Successive edits to a minibinder against an IS110-like transposase

The target is the transposase IS110-like N-terminal domain-containing protein of Anaerococcus hydrogenalis.

Target sequence: MISIGIDVSKSKSTVAALGFGKELIFKPFNIYHVKNDVNRLIGKIKSLDEDVKIIMEATEIYHIPILISLVNEGFFVSVINPIKNKRFCQALKF

Starting minibinder sequence: PESIEEVARRLPDRMEPEDLLEVILRKAREIDPDYARRISERRLLPLLEEMEERGFTARNQYLIVVQAVRAGAEGGEDPERVIREILKAVRAQ

The predicted pose of the binder on its target:
């Protein structure tokens, strides 16, 4: 199972992916909150051809359009607030 | 207590919006009871009805709303604002 972390900000998000052994699956990258970038992210996740767990970190409401798109594609998404879970946010920087 | 994912897995594709509303509110109360009391059922029920009309399964309606409410509760967001942003995003699909 691959763990995908999405650190959401107002206009863009940083995406990282860790394998079961905590190895980086790909170099972390940014997306803007627009259809083309979200569709590209979906395509990239599907290309892994493995089960994924998606964790989104958001402090406001800017994640909601991305959440809807991912859920509609059949992904399970967990949304957490990094202010209450500061140690968890640090795990995504691997 | 059941996780958000465990509840979602046992939901059928279709539910009466009022039954789904109670499932959502029950999970919201488990997450943050003070925040859940501030959620307007009057505002949430029409949202669920519109999501159903747009083809969202009950499972996906639950997942979207509960995860947005969880993030809103943890971030101190007004529940009415969370509901409005979900509706806006649903309509933009």
């Amino acid at each position: 199972m691959i763990s995908i972390g999405i650190d959401v900000s107002k206009s863009k998000s940083t995406v990282a992916a860790l394998g079961f052994g905590k190895e980086l699956i790909f170099k972390p990258f940014n997306i803007y909150h627009v259809k083309n970038d979200v569709n590209r992210l979906i395509g990239k996740i599907k290309s892994l051809d493995e089960d994924v767990k998606i964790i989104m970190e958001a402090t406001e409401i800017y994640h909601i359009p991305i959440l809807i798109s991912l859920v509609n594609e059949g992904f399970f998404v967990s949304v957490i607030n990094p202010i209450k879970n500061k140690r968890f946010c640090q795990a995504l920087k691997f | 207590p059941e996780s958000i994912e465990e509840v979602a897995r046992r939901l059928p594709d279709r539910m009466e919006p009022e039954d789904l509303l109670e499932v959502i509110l029950r999970k919201a109360r488990e997450i943050d009871p003070d925040y859940a009391r501030r959620i307007s059922e009057r505002r949430l029920l029409p949202l669920l009805e519109e999501m159903e009309e747009r083809g969202f399964t009950a499972r996906n309606q639950y997942l979207i709303v509960v995860q947005a409410v969880r993030a809103g509760a943890e971030g101190g967001e007004d529940p009415e604002r969370v509901i409005r942003e979900i509706l806006k995003a649903v309509r933009a699909q």

All structures and outcomes described here are computed predictions, not measurements.

The first design carries L63→H, in binder helix 5. This variant is predicted to bind far better than the start and becomes the parent, the best design so far, on which further edits are made. Histidine rests against target V71 and F76 as leucine does, but adds a hydrogen bond to the backbone of target V77. That bond probably outweighs the one lost between binder R70 and target S78.

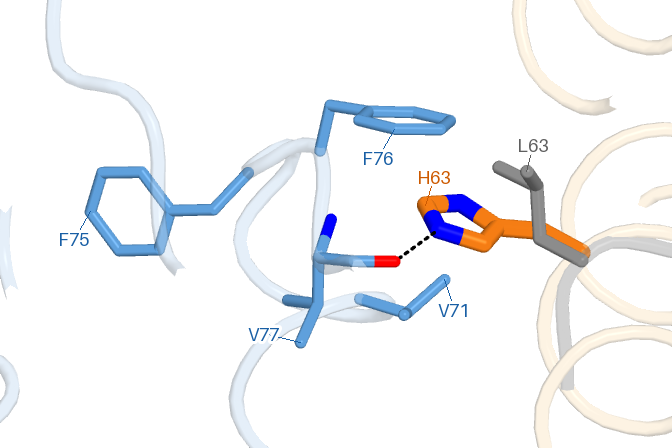
L63→H beside target V71, F76 and V77, with the old side chain gray, the new one orange and target residues blue. These views use one predicted model apiece and draw its polar contacts as dashes; only those that persist from model to model count as bonds in the text.

The A89→G change, in helix 6, seems to hurt predicted binding badly and is discarded. Alanine leans on target P65, which glycine scarcely reaches, and several other contacts shift. The missing methyl group may cost both packing and helix stability.

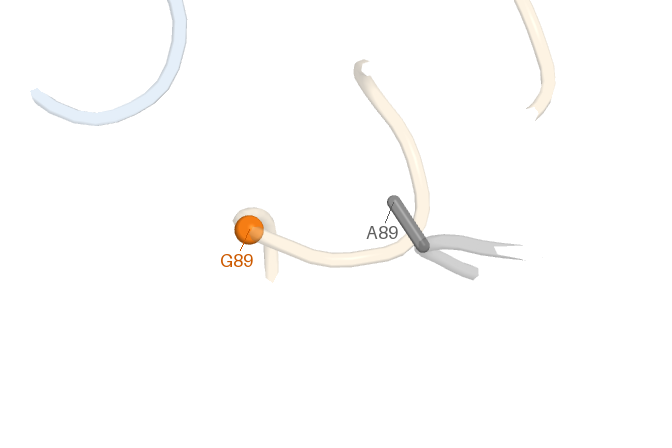
A89→G, with the old binder laid onto the new pose.

Relative to the parent, A68→L + E77→R + A89→S is expected to bind about the same, so the parent stays. In helix 5, L68 extends its contacts from target I64 to target H63 and L67. Loop residue R77 exchanges a like-charge approach to target E60 for a hydrogen bond to the target T59 backbone, and S89 shifts from target P65 to I64. Contacts lost by binder Q67, E74 and I86 may cancel any benefit.

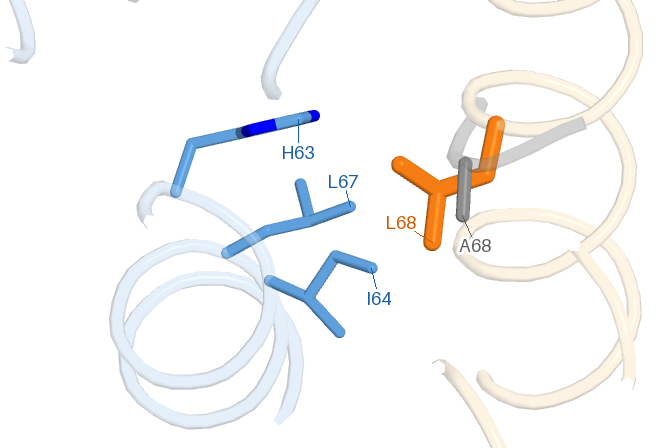
A68→L beside target H63, I64 and L67.

With H63→W in place, modelled binding falls sharply, and histidine is retained. Tryptophan preserves the packing and the bond to the target V77 backbone, but neighbouring binder Q67 loses its own bond there. The larger ring may crowd the fit along this target strand.

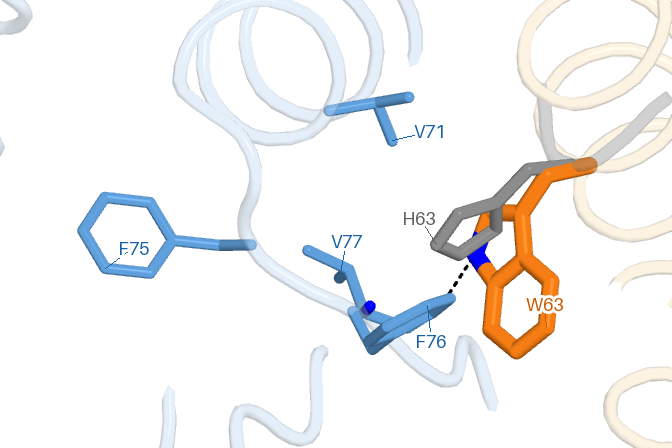
H63→W beside target V71, F76 and V77.

Against the target, the Q67→E + E74→Q + E77→I form is predicted to perform better than the parent, and replaces it. In helix 5, E67 keeps a hydrogen bond to the target backbone at V79 but not V77, while Q74 keeps one to the target N81 backbone. I77 lies against target E60 and I61. Removing a negative charge beside that glutamate plausibly helps, although no edit is tested alone.

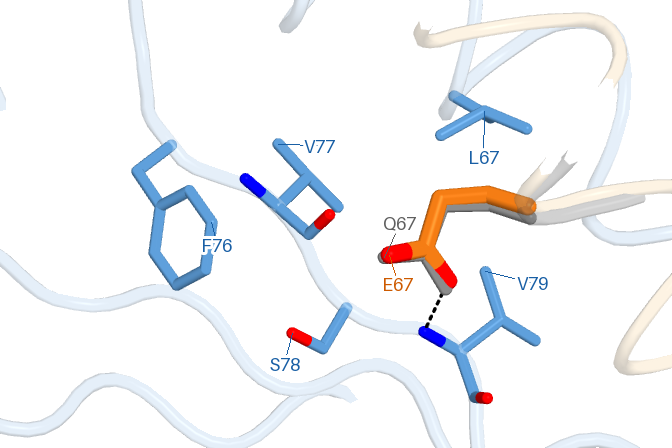
Q67→E beside target L67, V77, S78 and V79.

Predicted affinity following E5→I + H63→Y + V82→R decreases greatly, and the design is dropped. In the parent, E5 of helix 1 and H63 both touch target F76, while V82 of helix 6 grazes target I64. The variant cannot be placed reliably on the target, so contacts cannot explain the loss.

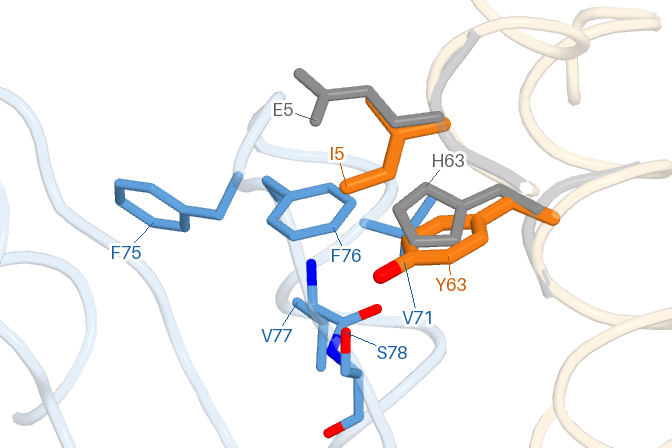
H63→Y and E5→I near target V71, F76 and V77, with the variant laid onto the parent's pose.

The E67→D + R70→H + G75→E variant, altered only in helix 5, is predicted to bind worse and is set aside. Positions 67 and 70 both give up hydrogen bonds to the target V79 backbone: D67 bonds to target H63 instead, and H70 finds no lasting partner. E75 meets target E60, bringing two acids together. Either effect could contribute.

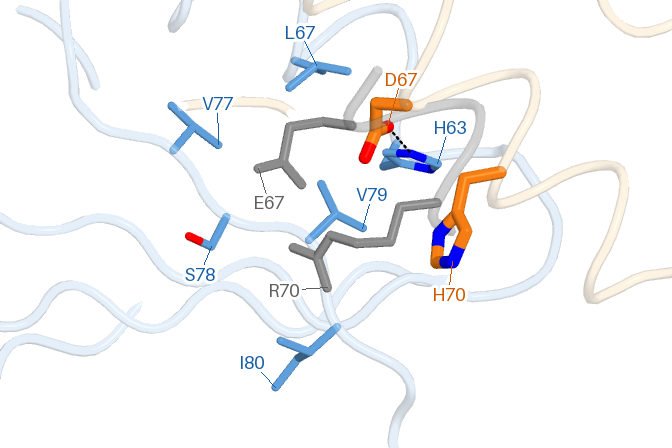
E67→D and R70→H near target H63, L67, S78 and V79.

The E49→Q + R70→K + A71→H change seems to help predicted binding, and all three edits pass into the parent. K70 keeps arginine's bond to the target V79 backbone and adds one to target S78. Where A71 in helix 5 touches only target V79, histidine also reaches target A58, H63 and N81, bonding to the A58 backbone. Position 49, in helix 4, has no lasting target contact in either form, so the gain probably comes from one or both of the other edits.

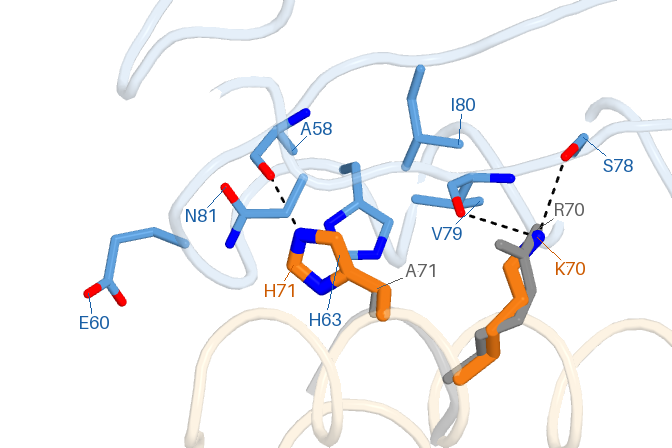
A71→H and R70→K beside target A58, H63, S78, V79 and N81.

Relative to this parent, E67→D alone is expected to bind far worse, so glutamate stays. Aspartate again trades the target V79 backbone for target H63, and binder K70 loses its bond to V79 too. The charge is unchanged but the side chain is one methylene shorter, which suggests that reach matters here.

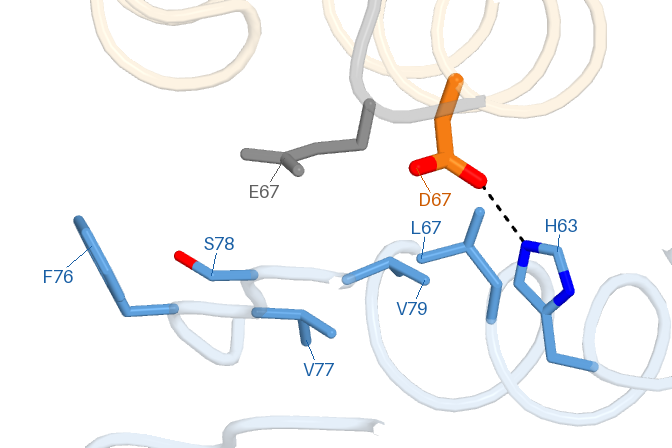
E67→D beside target H63, L67, S78 and V79.

With H63→E + I77→R + E85→T in place, computed binding falls steeply, and the parent stands. The edits replace the histidine on target V71 and F76 and two residues touching target I61. No dependable pose emerges, so the cause remains open.

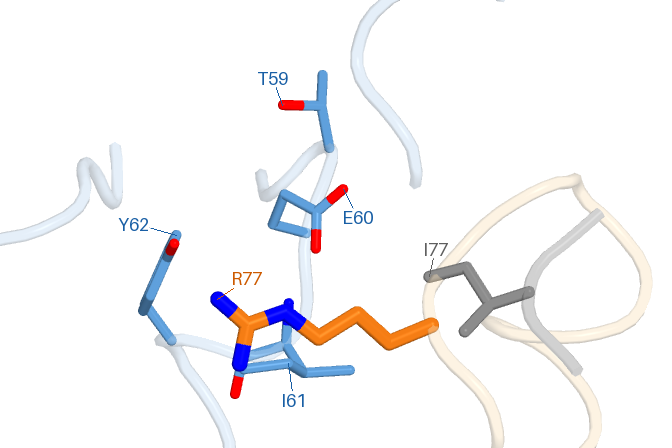
I77→R near target T59, E60 and I61, with the variant laid onto the parent's pose.

Against the target, the E5→I + A92→W + Q93→W form is predicted to perform worse than the parent and is not kept. I5 still touches target F76. At the end of helix 6, W92 only brushes target H33 and V34, while W93 leaves target I68 for K35, V38, P65 and S69. This new patch apparently fails to repay the accompanying losses, which include binder H63's contact with target F76 and binder Q74's bond to target N81.

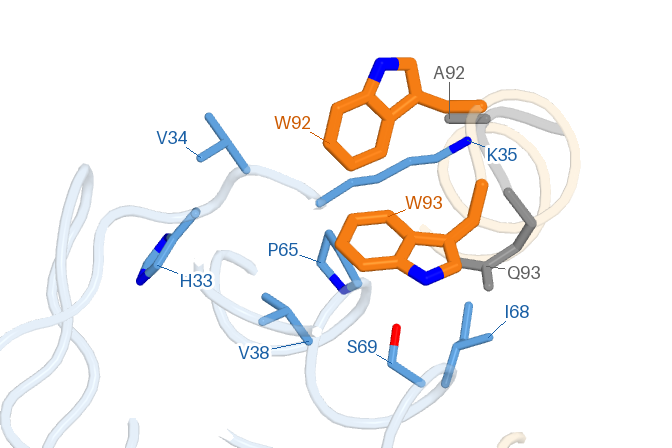
Q93→W and A92→W near target H33, V34, K35, P65, I68 and S69.

The H63→F + E67→V + Q74→Y variant is modelled as binding far worse and is dropped. All three positions still touch the target, but their hydrogen bonds to its backbone, at V77, V79 and N81 respectively, disappear, as do those of binder K70 and H71. Packing alone seems a poor substitute along this accessible stretch of backbone.

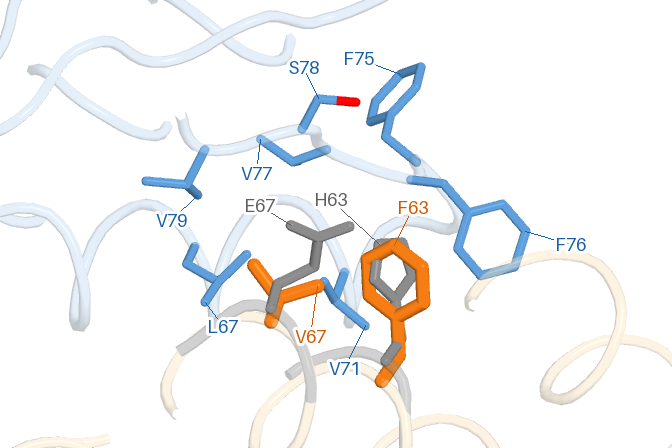
H63→F and E67→V beside target L67, V71, F76, V77 and V79.

The H71→S change seems to do little to predicted binding, and the parent is unchanged. Serine gives up target A58 and N81 but stays on target V79 and bonds to target H63, while nearby binder residues gain packing. A small polar side chain can apparently serve here through different contacts.

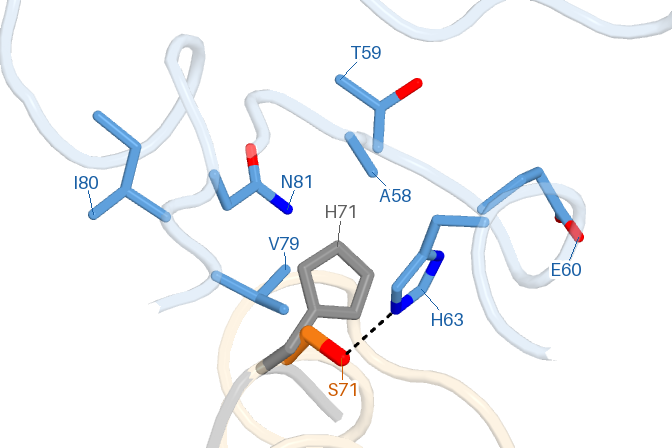
H71→S beside target A58, H63, V79 and N81.

Relative to the parent, Q74→I is expected to bind worse and is rejected. Isoleucine touches target K84, but its side chain cannot reproduce glutamine's bond to the target N81 backbone, the likely cost. Binder H71 also switches its backbone partner from target A58 to E60.

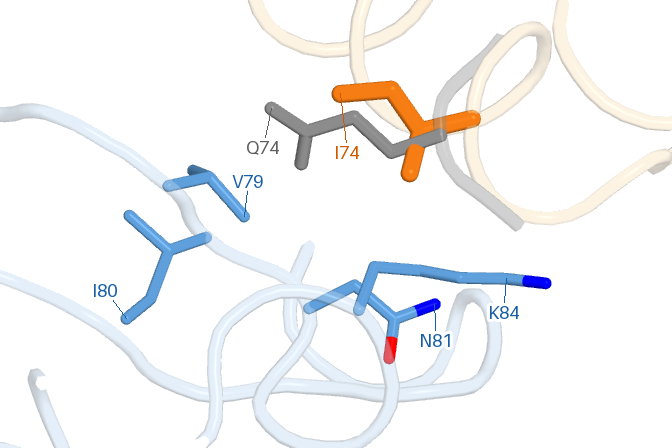
Q74→I beside target N81 and K84.

With E5→I + N60→I + V90→S in place, predicted binding falls far below that of the parent, which is retained. There, N60 of helix 5 touches target V71 and bonds to target N72, while V90 of helix 6 skims target I68. An isoleucine side chain cannot make that bond, but without a reliable pose no single edit can be blamed.

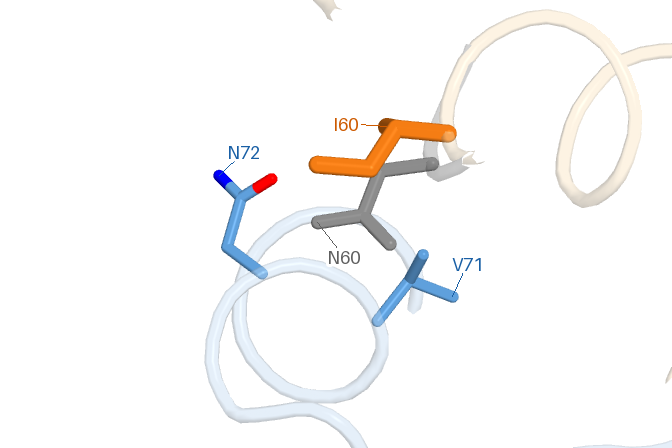
N60→I beside target V71 and N72.

Against the target, the E5→V form is predicted to perform on a par with the parent and is not adopted. Valine touches target F76 as glutamate does, with some rearrangement around binder H63 and H71. The charge at position 5 therefore appears dispensable.

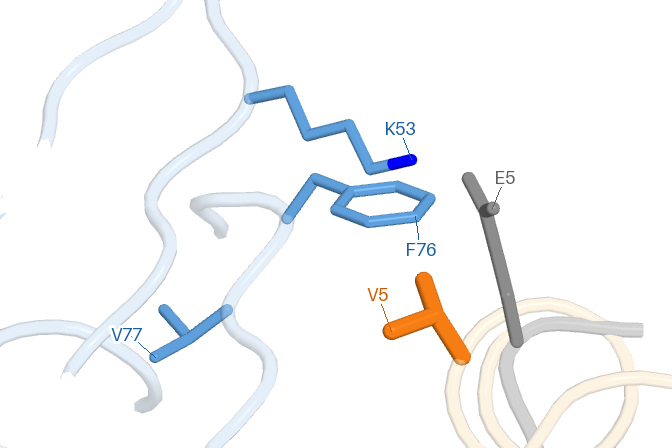
E5→V beside target K53, F76 and V77.

Computed affinity following E67→R + R81→K + E85→D decreases greatly, and the edits are discarded. R67 bonds to the target backbone at V77 instead of V79, and binder K70 also lets go of V79. In helix 6, K81 touches target I61 but lacks arginine's salt bridge to target E60, while D85 stays on I61. Binder I77 loses both of these target residues, so the decline may reflect disruption at two sites.

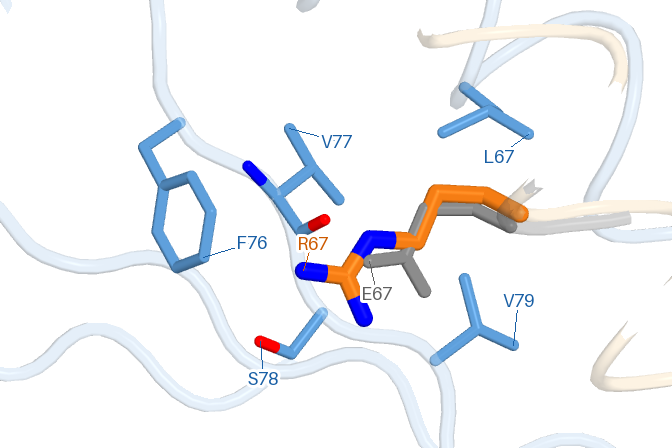
E67→R beside target L67, F76, V77, S78 and V79.

The best design overall is thus the eighth, which carries E49→Q + L63→H + Q67→E + R70→K + A71→H + E74→Q + E77→I. It is predicted to bind far better than the start, with a confidently modelled interface.

Final sequence: PESIEEVARRLPDRMEPEDLLEVILRKAREIDPDYARRISERRLLPLLQEMEERGFTARNQYHIVVEAVKHGAQGGIDPERVIREILKAVRAQ

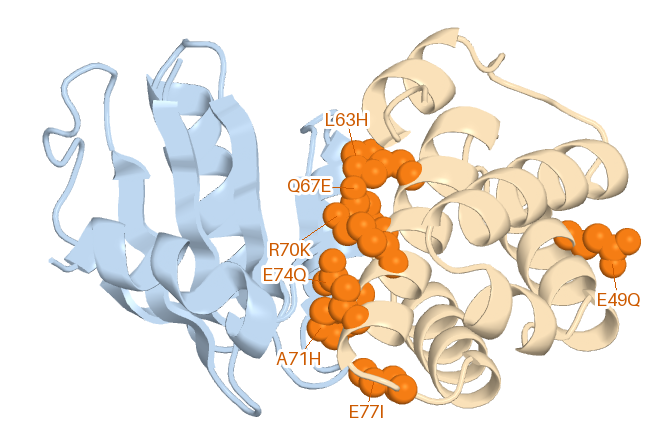
The final complex, with the target pale blue, the binder pale orange and side chains that differ from the start as orange spheres.

The predictions favor a binder whose helix 5 offers polar side chains to the target backbone from V77 to N81. The clearest preference is histidine at binder position 63, which combines packing with a hydrogen bond and far outperforms leucine and tryptophan. Position 67 appears to need the length of glutamate or glutamine to bond to target V79, supported by lysine or arginine at 70. Position 71 accepts histidine or serine, and 74 does better with glutamine than isoleucine.

Around this row, the favored binder covers target I64, P65, I68 and V71 with its own nonpolar F56, I64, I86 and A89. It meets target E60 with I77 and R81, although neither is tested alone. The predictions argue against shortening binder residue 67, enlarging 63, putting glycine at 89, or trading hydrogen bonds to the target backbone for hydrophobic bulk.